Design review of a minibinder against a NifU N-terminal domain

The site on this target, a NIF system FeS cluster assembly NifU N-terminal domain-containing protein, mixes exposed strand backbone and nonpolar side chains with charges of both signs. A binder has to satisfy the backbone and cover the nonpolar surface without paying too much to strip water from the charged groups nearby. All structures and outcomes here are computed predictions of the interface and its quality, untested by experiment.

Target sequence: MNEVKSLMIKSGYSDKAIDYYLQKINVGELKDPSVKVIYTGPCGDTMEIFLEISSNVIEDAKFQAIGCAGAFVSGSALMEMIKGKTLEQSEKIHEMNVIDDLGGIPEAKIHCACLAVRTLRMAIEKFKGSEFHPGTVYKPQ

Starting binder, 85 residues: MKRTFMIKEEYDPDNGIDDPILGVNFENMPEKRLKKVLEKSFEKRYKKMSKKNLKKVLKKVEKIEKEEEKIFKETLKKVLKRLLK

Computed backbone of the complex, before any changes:
């Protein structure tokens, strides 16, 4: 664990990002989620997002992943940012918002924040489609 | 039914920035589905790696001995051997 922390500092992760990683903040699953999705990005990093949604508000959020530290800290931060927000507010979050909230991640890991945001948007789209029209067309940002 | 595996395989040594690979954390995922998710992830992750580096990774994967890591080992070996063809 201390070796991992030292490597993350040297790589350019902020203290907040390192704390999220070591504490595994928001890592896990929800037992009865309103929606869940899984997405594998171009680099092979994979994220599964679980949302609990009530009255257009995200009440709880968890994620699981295959990936580097960048994927895990991006997922941790994004899940924290969306708790208590409406679906509309959450859809407006983009990768730079996640990176700013973290206080910085290595430039080579910016694609991990993109992965998290894209997976979130897919989850919201899937939830909206399951209410009336399953299979609603995905709109990447 | 936890499907949690740790991967401490760092890759990207030529760029000078290395992160530990945290591994896999997919609780309660059925084995058949987990294999498919892993295969997709590994194919994308390793498809652009040089054959020299693929061989290095394969040697490390073959040293995995823990029974709880068997699904991970077999799936990664399958992908690596396919990419080395």
């Amino acid at each position: 664990m201390n070796e991992v922390k030292s490597l993350m500092i040297k790589s350019g992760y902020s203290d907040k990002a390192i704390d999220y990683y070591l504490q595994k903040i928001n890592v896990g699953e929800l037992k009865d989620p309103s929606v869940k999705v899984i997405y594998t990005g171009p680099c092979g990093d994979t994220m599964e997002i679980f949302l609990e949604i009530s009255s257009n508000v995200i009440e709880d959020a968890k994620f699981q992943a295959i990936g580097c530290a960048g994927a895990f800290v991006s997922g941790s931060a994004l899940m924290e940012m969306i708790k208590g927000k409406t679906l509309e507010q959450s859809e407006k979050i983009h990768e730079m918002n996640v990176i700013d909230d973290l206080g910085g991640i290595p430039e080579a890991k910016i694609h991990c924040a993109c992965l998290a945001v894209r997976t979130l948007r897919m989850a919201i789209e899937k939830f909206k489609g399951s209410e009336f029209h399953p299979g609603t067309v995905y709109k990447p940002q | 039914m936890k499907r949690t595996f740790m991967i401490k395989e760092e890759y990207d040594p030529d760029n000078g920035i290395d992160d530990p690979i945290l591994g896999v954390n997919f609780e309660n995922m059925p084995e058949k589905r987990l294999k498919k998710v892993l295969e997709k992830s590994f194919e994308k992750r390793y498809k652009k790696m040089s054959k020299k580096n693929l061989k290095k990774v394969l040697k490390k994967v073959e040293k995995i001995e823990k029974e709880e890591e068997k699904i991970f080992k077999e799936t990664l070996k399958k992908v690596l051997k396919r990419l080395l063809k």

In the starting model, N25 on the binder's second strand pairs its backbone with target A65, and binder F26 rests against a patch that includes target I38 and I66. The binder's first helix runs past target T40 and P42, while binder loop residue D19 reaches target Y13 and K109. Edits always refer to the binder, and each candidate is compared with its parent, the best design up to that point.

The first candidate carries G23E, and it outperforms the parent in silico. Glycine on the second strand only grazes the target. Glutamate hydrogen-bonds to target Y21, lies against that ring and target F72, and forms a salt bridge with target K24, while its backbone pairs with target G67. The gain probably comes from a side chain that suits both features of this spot, with methylene groups for the aromatic rings and a carboxylate for the hydroxyl and amine. G23E is carried forward.

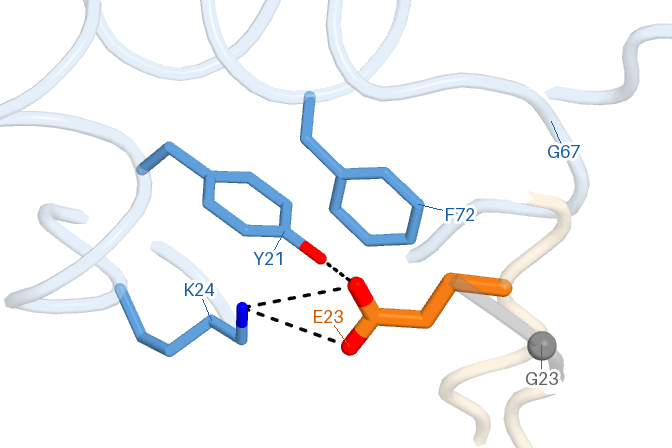
G23E with target Y21, K24, G67 and F72, showing the old side chain in gray, the new one in orange and target residues in blue. Here and below, any dashes link polar atoms that lie close in one sampled model; some don't hold up in repeat predictions, and the text doesn't count them.

With L38M and V57I together, the modelled interface improves. Position 38 on the first helix brushes target I66 as either leucine or methionine, and position 57 on the second helix has no lasting target contact before or after. A salt bridge between binder R33 and target E48 is lost. The contacts do not explain the gain, and neither edit can be credited alone. Both join the parent.

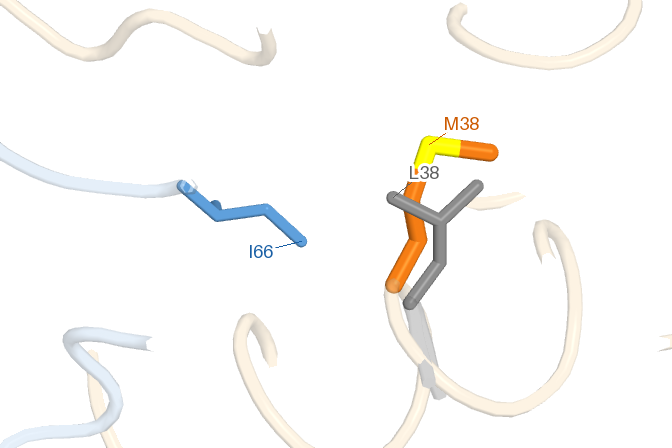
L38M beside target I66.

The candidate combining K8L and K60Q outperforms its parent in silico. On the first strand, leucine keeps the lysine's packing against target E3 and L7 but gives up the salt bridge to E3. Position 60, on the second helix, stays clear of the target. A nonpolar neighbor for target L7 may be worth more than an exposed ion pair, although the two edits are not tested separately. Both are kept.

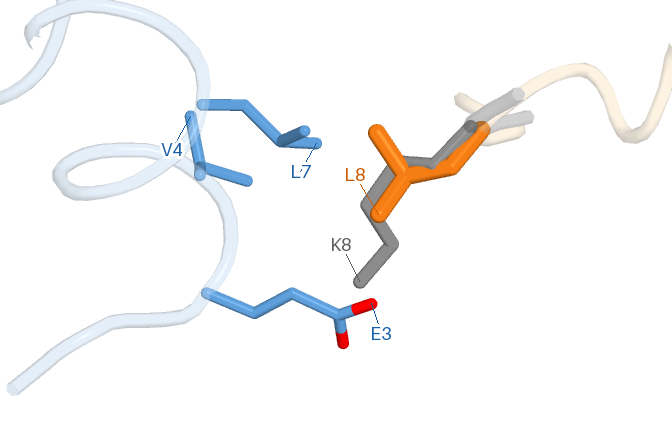
K8L with target E3, V4 and L7.

When M6Q is paired with R45Y, the modelled interface deteriorates. On the first strand, methionine's light contact with target V4 and Y21 becomes a glutamine hydrogen bond to Y21, and binder E23 stops packing against that ring. On the first helix, arginine skims target C43, G44, D45, G67 and C68, whereas tyrosine reaches only C43 and G44. This candidate alone cannot show which edit is responsible, and the parent stands.

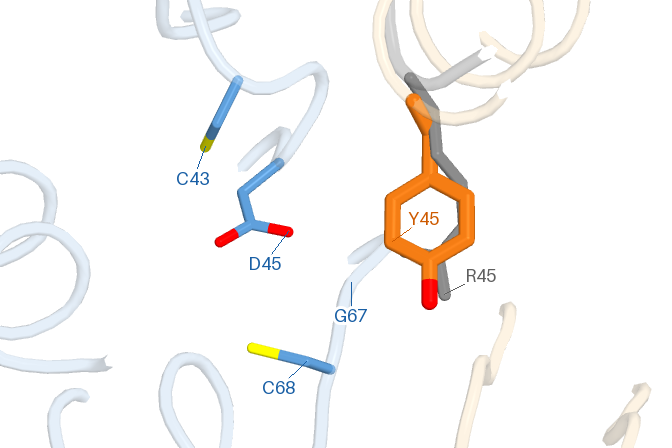
R45Y with target C43, D45, G67 and C68.

R45Y on its own underperforms in silico. Tyrosine remains loosely in touch with much the same patch, but it removes a positive charge near target D45, the arginine's salt-bridge partner in the starting model. That attraction may matter even when the contact is loose. Contacts also shift elsewhere, with target K109 trading its salt bridge from binder D18 to D19. The arginine stays.

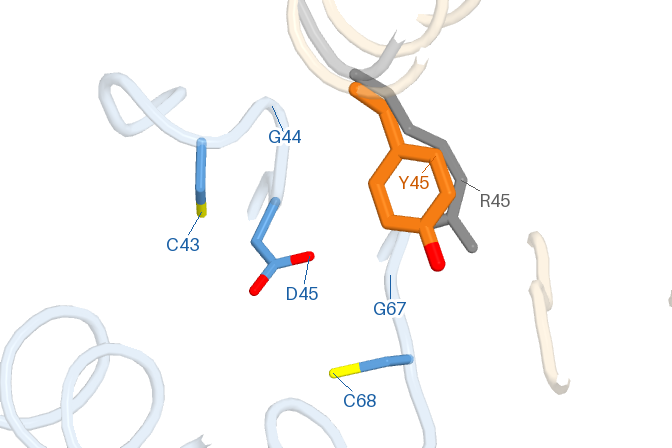
R45Y among target C43, G44, D45, G67 and C68.

Next come I17Y and I21Q, and the modelled interface deteriorates. In the loop, tyrosine loses the isoleucine's faint contact with target K10 and S11. On the second strand, binder I21 sits against target M8 and Y21, while glutamine leaves them and merely grazes target G67 and C68. Losing that nonpolar cover is a plausible cause, though position 17 may contribute. Neither edit is kept.

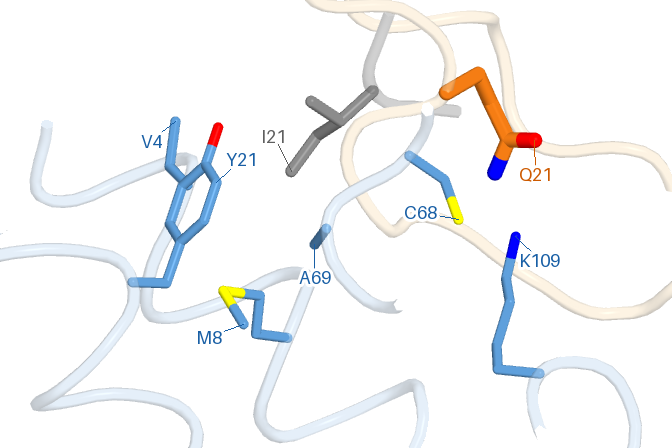
I21Q with target V4, M8, Y21, C68, A69 and K109.

Taken alone, M6Q underperforms the parent in silico. Glutamine again hydrogen-bonds to target Y21 in place of methionine's slight contact with target V4 and Y21. An amide must shed water to make such a bond, and the return here may not cover the cost. The parent keeps its methionine.

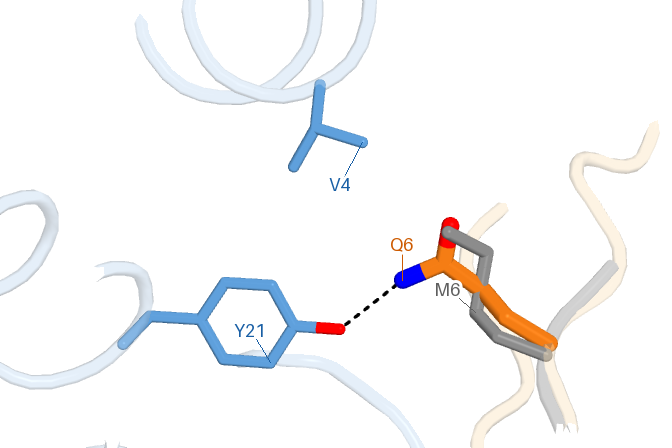
M6Q beside target V4 and Y21.

Under M6A and F26I, the modelled interface deteriorates. Alanine makes no persistent target contact. In the loop after the second strand, isoleucine holds on to target Q64 and I66 but loses the phenylalanine's reach to target I38 and A65, and binder E27 no longer rests against target E29. A broad ring probably covers this patch better than a short branched chain, but both edits remove contact and their effects cannot be separated. Both are dropped.

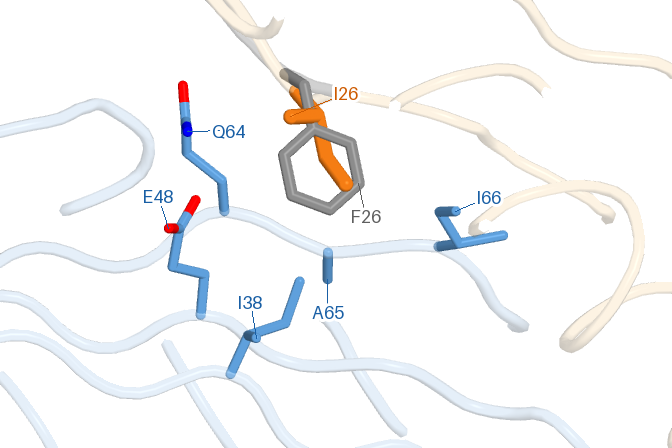
F26I with target I38, E48, Q64, A65 and I66.

A candidate bearing E39D and R45Y underperforms in silico. Position 39 on the first helix does not engage the target with either acid, and tyrosine again lies loosely near target C43, G44, D45 and C68. Since R45Y is unfavorable alone, the simplest reading is that E39D does not make up for it. The parent is unchanged.

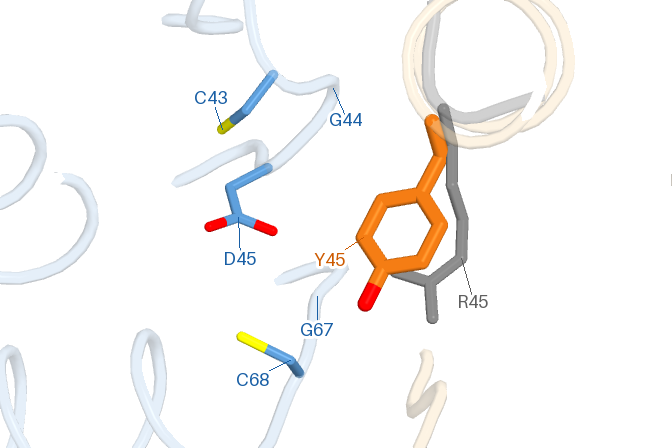
R45Y near target C43, G44, D45, G67 and C68.

With N25Q and N28L, the modelled interface deteriorates sharply. Glutamine preserves the backbone bond to target A65 and the contact with target F72, and adds packing against target V27. Loop position 28 just brushes target E29 with either side chain. These contacts do not account for so large a loss. Asparagine often supports turn conformations, so the edits may strain the end of the strand, but that is conjecture. Both asparagines stay.

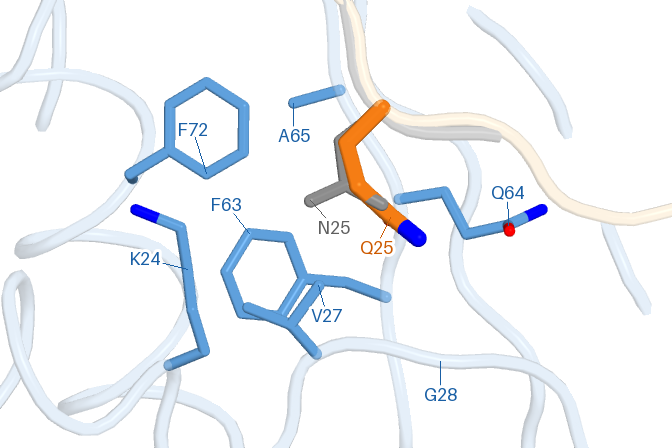
N25Q with target K24, V27, G28, F63, Q64, A65 and F72.

E23Q underperforms the parent in silico. Glutamine has nearly the shape of glutamate and retains the contacts with target Y21, F72 and G67, but it cannot form the salt bridge to target K24. This close comparison suggests that the negative charge itself matters. Binder I21 also loses its packing against target Y21, which may add to the cost. Glutamate is retained.

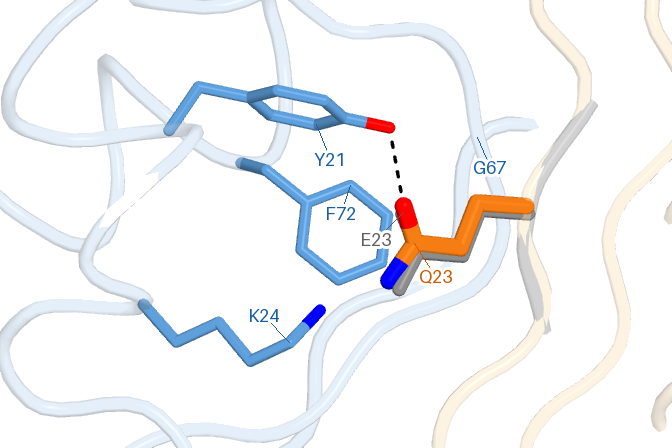
E23Q with target Y21, K24, G67 and F72.

When E23R and N28S are introduced together, the modelled interface deteriorates. Arginine still lies against target Y21 and F72 and pairs with the backbone of target G67, but it loses the hydrogen bond to Y21 and puts a positive charge beside target K24. Serine gains hydrogen bonds to target E29. Repulsion at position 23 would fit the E23Q result, although the serine's own effect is unknown. Neither edit goes forward.

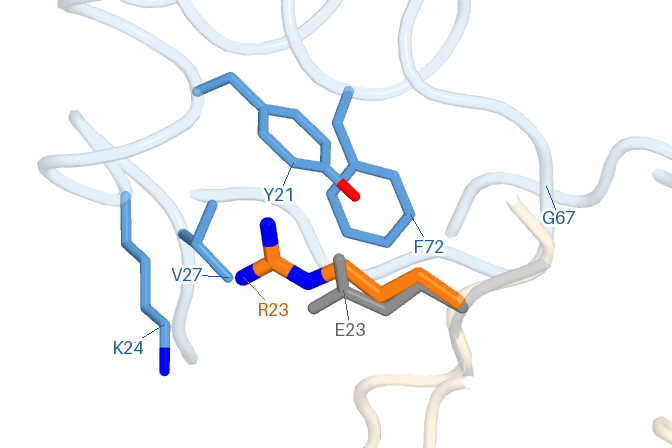
E23R with target Y21, K24, V27, G67 and F72.

The single edit Y46L underperforms in silico by a wide margin. Neither side chain at this first-helix position makes a stable contact with the target, yet distant contacts change. Binder L8 comes away from target E3 and L7, binder I7 meets target E3, and binder R3 moves close to the like charge of target K24. The tyrosine may support the binder's own fold and so hold the first strand in place. It remains in the parent.

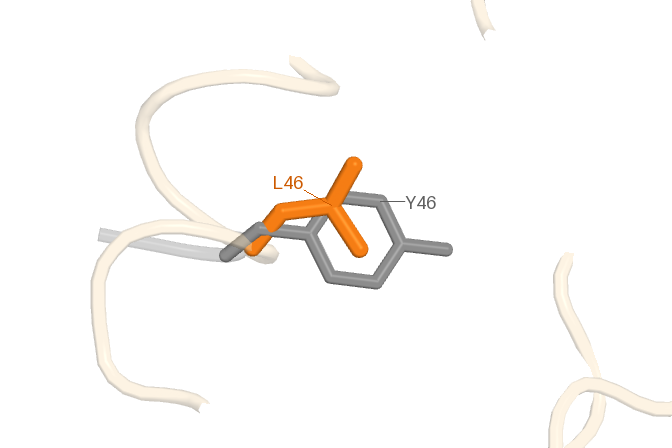
Y46L, with no target residue near enough to be drawn.

For the pair M6H and L8I, the modelled interface deteriorates. Histidine loses methionine's light touch on target V4 and Y21, and isoleucine keeps target E3 but no longer packs against target L7. Isoleucine branches closer to the backbone than leucine, so shape may matter here as well as nonpolar character. Either edit could be responsible, and both are discarded.

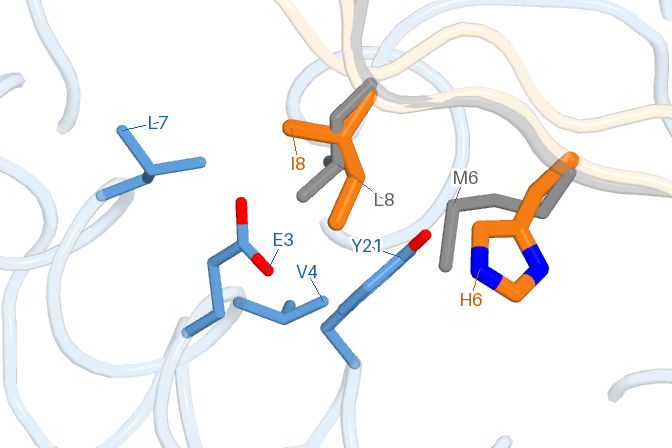
L8I and M6H with target E3, V4, L7 and Y21.

L8P combined with D19E underperforms in silico. Proline gives up the contacts with target E3 and L7, and its lack of a backbone amide hydrogen generally suits a strand poorly. Glutamate keeps the aspartate's hydrogen bonds to target Y13 and the backbone of target A69, and adds a salt bridge to target K109. Disruption of the first strand seems the likelier cause, but D19E is not tested alone. The parent stands.

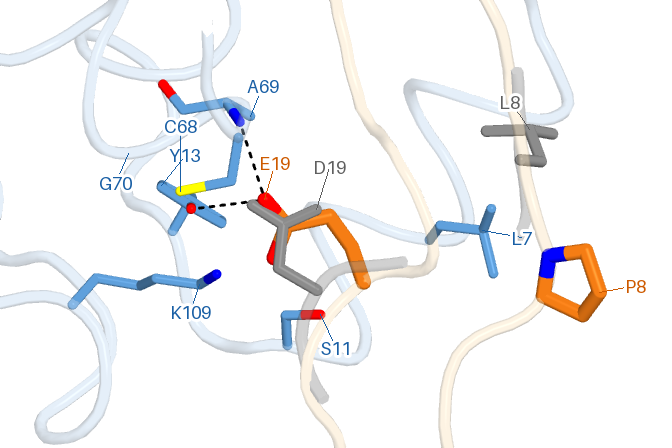
D19E and L8P with target L7, S11, Y13, C68, A69, G70 and K109.

With N28R, the modelled interface deteriorates. Asparagine hardly meets target E29, whereas arginine lies against it and gains a hydrogen bond through the binder backbone. Elsewhere, binder D18 loses its salt bridge to target K109. The local contacts do not explain the result, though a turn that prefers asparagine would be consistent with the leucine and serine candidates too. The edit is not kept.

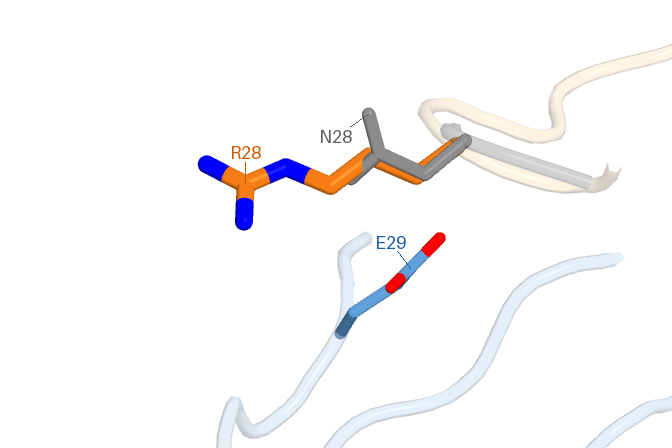
N28R beside target E29.

The best design overall is the third candidate, which carries K8L, G23E, L38M, V57I and K60Q. It far outperforms the starting binder in silico, and its interface is predicted with confidence.

Final sequence: MKRTFMILEEYDPDNGIDDPILEVNFENMPEKRLKKVMEKSFEKRYKKMSKKNLKKILKQVEKIEKEEEKIFKETLKKVLKRLLK

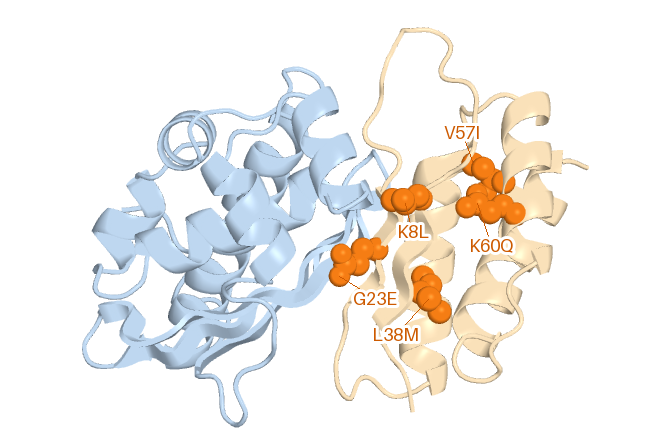
The final complex, with the target in pale blue, the binder in pale orange and the side chains that differ from the start as orange spheres.

The predictions favor a binder whose second strand pairs with the target backbone, with binder positions 23 and 25 meeting target G67 and A65. The best-supported side chain is glutamate at 23, which serves target Y21, F72 and K24 together, and the candidates with a neutral or positive replacement fare worse. Around it, the favored design places nonpolar binder side chains: I21 against target M8 and Y21, V24 against target I66, the ring of F26 across target I38 and I66, and L8 and P20 against target L7. The evidence for positions 8, 21 and 26 comes only from paired edits.

Binder acids D18 and D19 face target K109, with D19 also bonding to target Y13, while binder V37, K40, S41 and K44 line the target from I38 to G44. These contacts appear in the final model but are not tested singly. The predictions also favor keeping binder M6, N28, R45 and especially Y46, despite their slight or absent target contact. They disfavor a polar residue at 6, tyrosine at 45 and the joint replacement of N25 and N28 by glutamine and leucine. An added hydrogen bond or salt bridge is not enough to recommend an edit here, since several candidates gain one while the modelled interface deteriorates.